Client: The target is a UspA domain-containing protein from Bacillus.

Target sequence: MRSIIVPIDGSRQSLAALRFAITIAKALGDELVLLSVHGSSQILGENMLRDAAAIAGQEGVPYRTKVRVGGNPTIEISFEANDPDVRCIVMGLRGSGSDAASGKTLGSVSQGLLQLVKCPITFVPYGD

Starting nanobody, numbered sequentially: QVQLQESGGGLVQPGGSLRLSCAASGRISSDSYMSWFRQAPGKEREFVAVAPGVRRSTFYADSVQGRFTVSRDDAKNTVYLQMNSLKPEDTAVYYCAIRTHLPGGGYEDYWGQGTQVTVSS

Consultant: All structures and effects here are computed predictions, and none is confirmed by experiment.

Client: What does G106I do in the binder's CDR3?

Consultant: G106 has no steady target contact. Predicted binding is essentially unchanged. Isoleucine finds no partner either, so the starting design remains the template, the best so far.

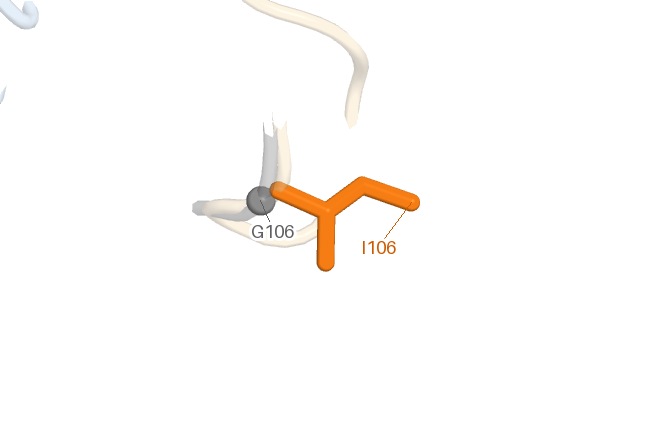
G106I, with no target residue near enough to draw; close-ups show old side chains in gray, new ones in orange and target residues in blue. Only one of the repeated predictions is pictured each time, with dashes for its possible hydrogen bonds; a bond that most other predictions lack is treated as absent in the text.

Client: And R55L with F59Y, in CDR2?

Consultant: R55 makes no lasting contact, while F59 rests against target T74, I75, G112, Q115 and L116. The pair is predicted to strengthen binding and becomes the template. L55 stays free, Y59 keeps target T74, I75 and L116, and binder R56 no longer sits near target K118. Less repulsion between positive charges may help, though neither edit can be credited alone.

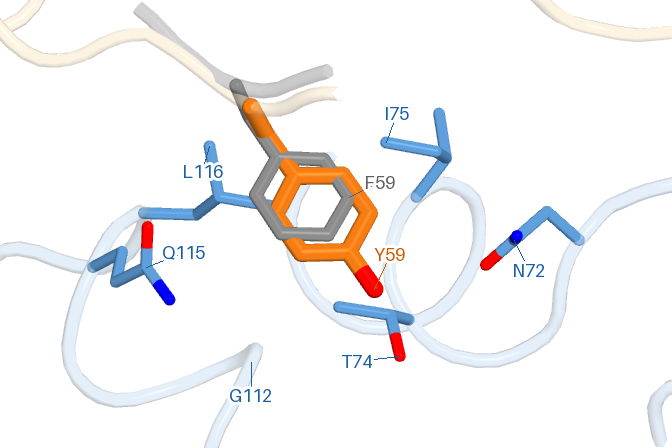
F59Y beside target T74, I75 and L116.

Client: What about Y33H with P52A?

Consultant: Y33, in CDR1, lies against target I75 and F79 and hydrogen-bonds to S78, N82 and the F79 backbone. P52, in CDR2, touches target L116. Predicted binding is far weaker, with no reliable placement of the binder. Shrinking both residues may remove too much nonpolar contact.

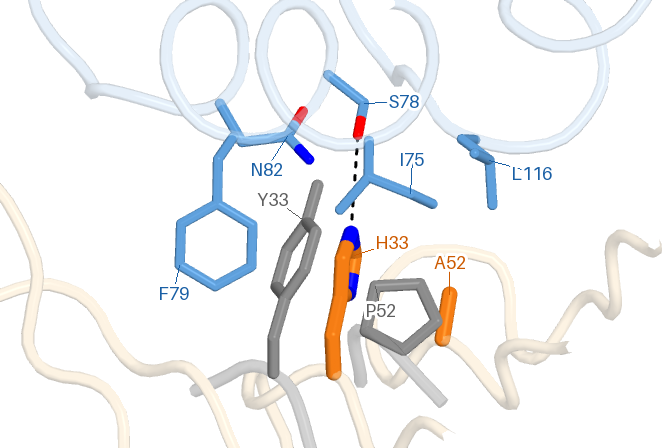
Y33H and P52A near target I75, F79 and L116.

Client: How does Y33E with G105A fare?

Consultant: Y33 has those same contacts, and the G105 backbone, in CDR3, hydrogen-bonds to target K66. This candidate is predicted to weaken binding. The binder shifts, E33 keeps only target F79, and A105 just grazes K66. A carboxylate probably suits this greasy patch poorly, though alanine may contribute.

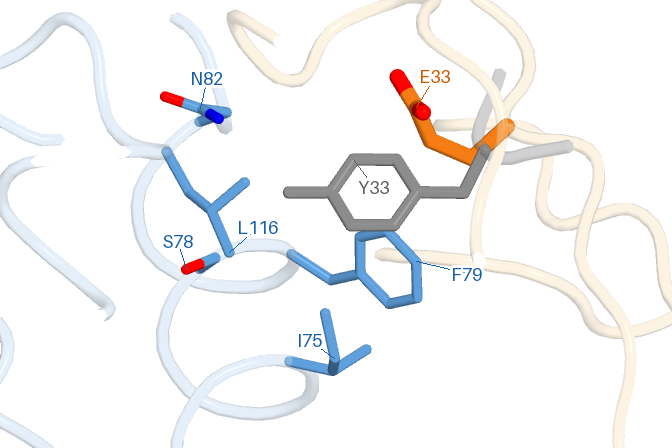
Y33E near target I75, S78 and F79.

Client: What happens with H101F in CDR3?

Consultant: H101 contacts target F79 and D83. Predicted binding weakens. Phenylalanine keeps F79 but loses D83, suggesting that histidine's polar ring better suits a spot beside an acidic residue.

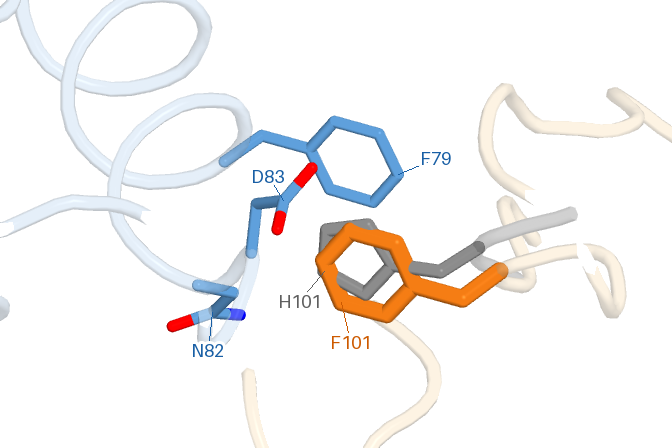
H101F beside target F79, N82 and D83.

Client: And Y59L?

Consultant: Y59 lies against target T74, I75 and L116. The edit is predicted to weaken binding. Leucine trades I75 for G112, perhaps because it cannot span this helical surface as a flat ring does.

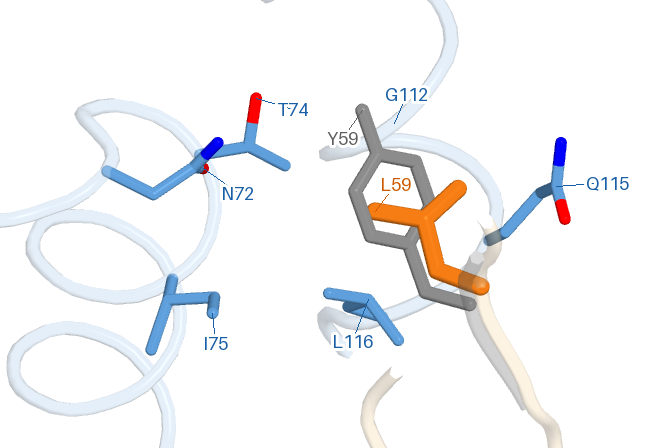
Y59L near target T74, I75, G112 and L116.

Client: What of V50I with Y59F, both in CDR2?

Consultant: V50 only brushes target I75 and L116, while Y59 meets both, plus T74. Predicted binding is weaker. I50 now sits against target I75, and F59 exchanges I75 for G112 and Q115. The larger isoleucine may displace the ring, or the tyrosine hydroxyl may matter.

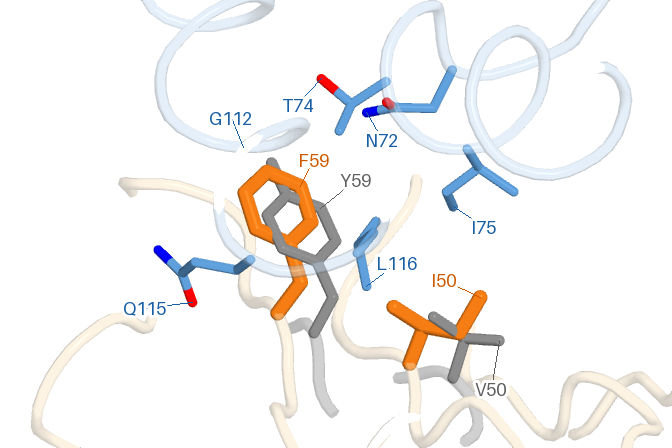
V50I and Y59F near target I75, Q115 and L116.

Client: What does Y107S do in CDR3?

Consultant: Y107 leans on target R68 and F79. Predicted binding is stronger, and this candidate becomes the template. Serine keeps only F79, and binder R99 now lies near the like-charged target R68. These contacts don't explain the gain; a smaller residue may let the loop settle better.

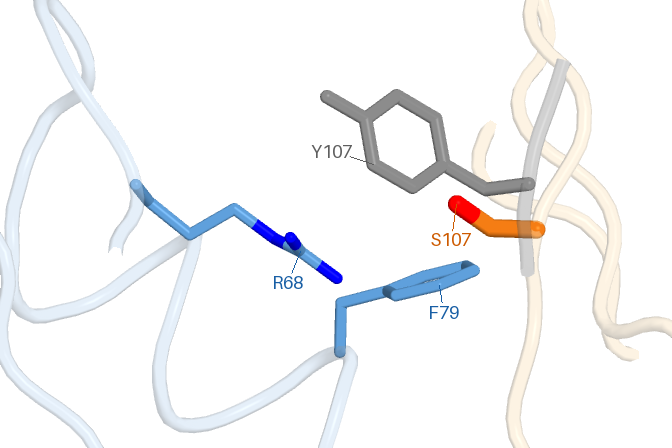
Y107S beside target R68 and F79.

Client: How about S57T with R99D?

Consultant: S57, in CDR2, hydrogen-bonds to the backbone of target Q115. R99, in CDR3, forms a salt bridge with target E76, touches F79 and lies near R68. Together the edits are predicted to weaken binding greatly, leaving no dependable binding position. Putting a negative charge opposite E76 is the likely cause, although threonine's effect isn't separated.

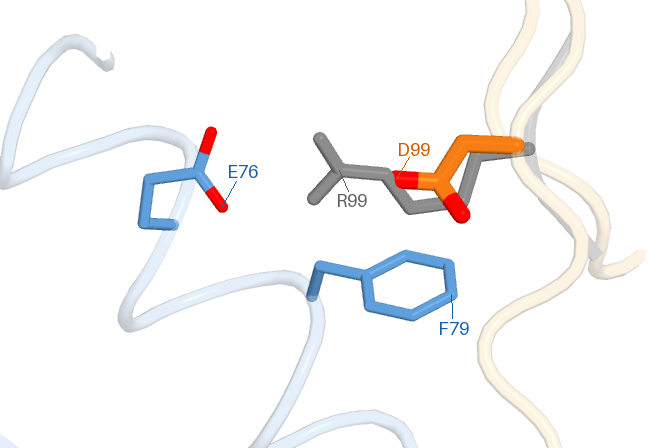
R99D, overlaid on the template's pose, near target E76 and F79.

Client: And Y33F with P52F?

Consultant: Y33 sits against target I75, S78 and F79, with hydrogen bonds to S78, F79 and N82, and P52 touches target L116. The pair is predicted to strengthen binding, making it the template. F33 gives up the hydrogen bonds but keeps the packing, and F52 reaches target N82 as well as L116. Binder V50 and L55 also settle against that leucine, and binder D31 forms a salt bridge with target K118. Fuller burial of L116 plausibly helps, though the edits share the credit.

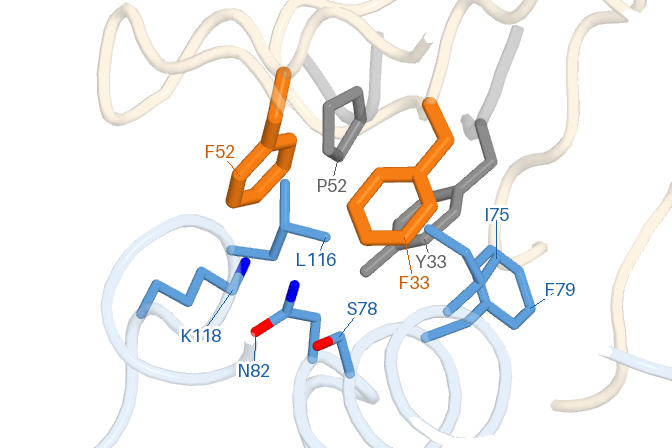
Y33F and P52F near target I75, F79, N82 and L116.

Client: What about F52A with S57A?

Consultant: F52 contacts target N82 and L116, and S57 bonds to the target's Q115 backbone. Predicted binding becomes weaker. A52 hardly reaches L116, and A57 touches it but has no hydroxyl for the bond. Binder D31 and L55 lose target K118 and L116 respectively, so this side of the interface seems to loosen.

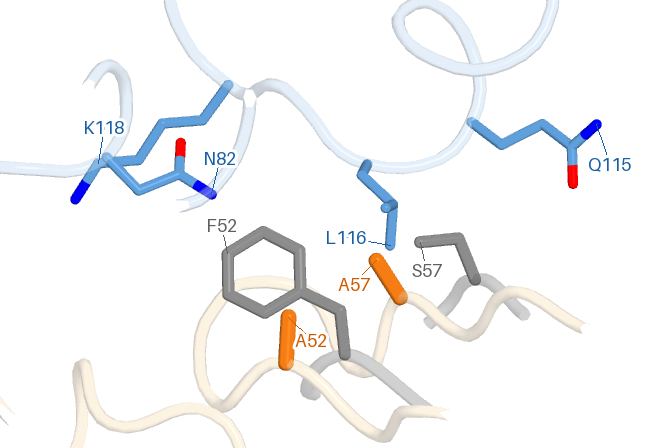
F52A and S57A near target N82, Q115 and L116.

Client: What comes of F33N with S107G?

Consultant: F33 lies against target I75, S78 and F79, and S107 also touches F79. Predicted binding is much weaker, and the binder's placement becomes uncertain. Asparagine probably cannot replace the ring's nonpolar surface, and glycine may make CDR3 too flexible.

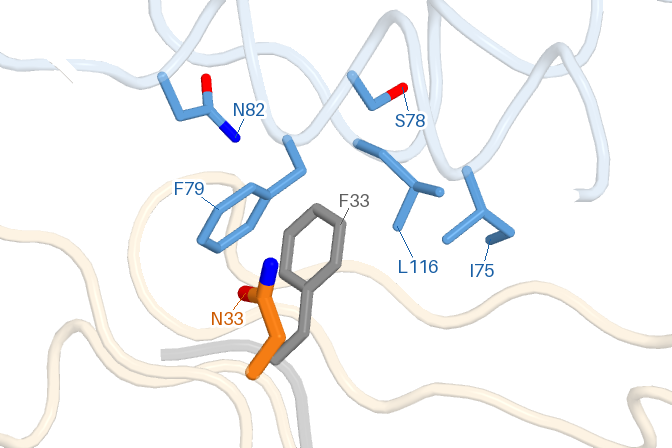
F33N, overlaid on the template's pose, near target I75, S78 and F79.

Client: And F52W with L55W?

Consultant: F52 meets target N82 and L116, and L55 meets target L116 and V117. This combination is predicted to weaken binding sharply. W52 keeps its partners and adds target K118, while W55 touches only K118. The binder's D31 salt bridge and S57 hydrogen bond disappear, suggesting that two tryptophans crowd the site.

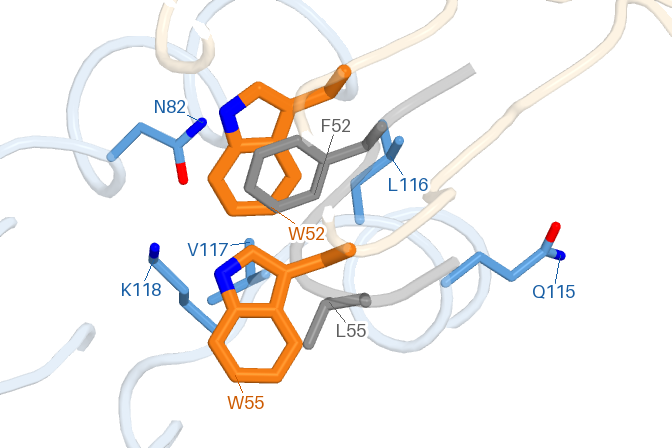
F52W and L55W near target L116, V117 and K118.

Client: How does F52M with S107Y do?

Consultant: F52 rests on target N82 and L116, and S107 on target F79. Predicted binding is far weaker. M52 only skims its partners, the binder's D31 salt bridge goes, and Y107 returns to target R68. That reverses an earlier predicted gain, and flexible methionine probably fills the ring's space poorly too.

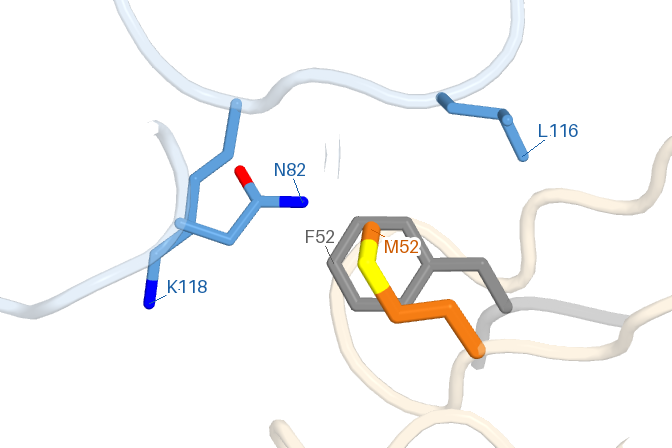
F52M near target N82, L116 and K118.

Client: What about Y59I?

Consultant: In this template, Y59 touches target T74, I75, G112 and L116. The edit is predicted to weaken binding. Isoleucine picks up Q115 but loses T74 and I75. As with leucine, a branched chain seems to lack the ring's reach.

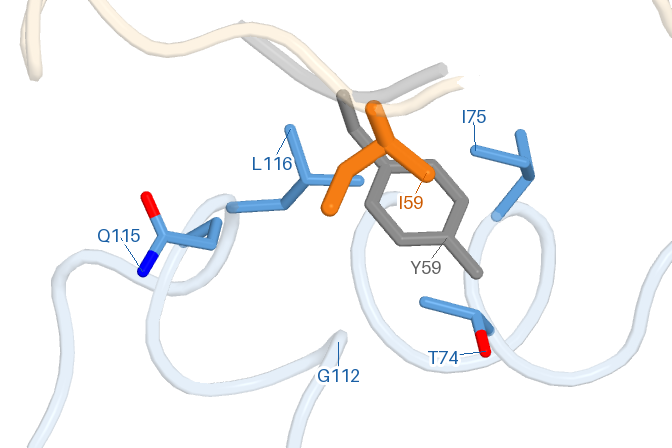
Y59I near target T74, I75, Q115 and L116.

Client: And F52G?

Consultant: F52 supplies contact with target N82 and L116. Without its side chain, predicted binding is much weaker. Glycine has no steady partner, and binder D31, L55 and H101 lose their links to target K118, L116 and the D83 backbone, respectively. This lone edit suggests that the ring also supports the surrounding contacts.

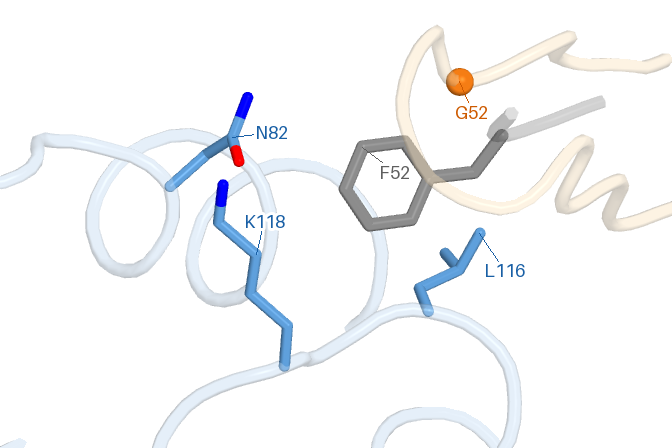
F52G near target N82, L116 and K118.

Client: Which design is best overall?

Consultant: The template carrying Y33F, P52F, R55L, F59Y and Y107S. Its predicted binding is far stronger than the starting design's, with moderate confidence in the modelled interface.

Final sequence: QVQLQESGGGLVQPGGSLRLSCAASGRISSDSFMSWFRQAPGKEREFVAVAFGVLRSTYYADSVQGRFTVSRDDAKNTVYLQMNSLKPEDTAVYYCAIRTHLPGGGSEDYWGQGTQVTVSS

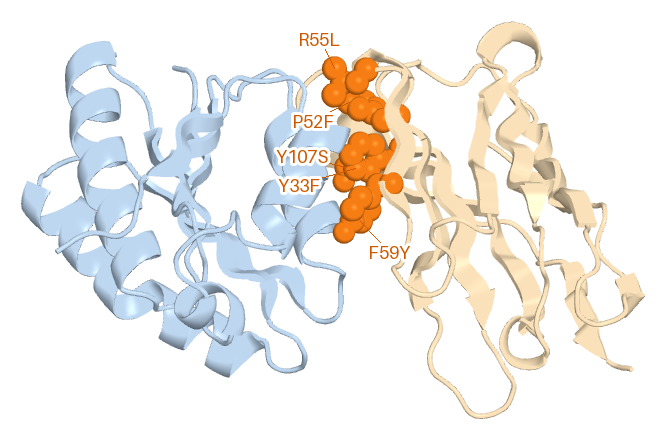
The final complex, with the target pale blue, the binder pale orange and side chains that differ from the start as orange spheres.

Client: What does this target want from a binder?

Consultant: The predictions favor covering the target's helical residues I75, F79 and L116 with aromatic rings. Binder F33 lies against I75 and F79, Y59 spans I75 and L116, and F52 covers L116, flanked by the medium-sized nonpolar V50 and L55. Framework F47 adds contact with target I75.

Around this core, they favor keeping polar partners: binder R99 for target E76, D31 for K118, H101 beside D83 and S57 for the Q115 backbone. Serine is preferred to tyrosine at binder position 107.

In the binder, they argue against leucine or isoleucine at 59, phenylalanine at 101 and glycine at 52. From paired edits only, they also discourage smaller polar or charged residues at 33, an acid at 99, alanine or methionine at 52, and tryptophans at both 52 and 55.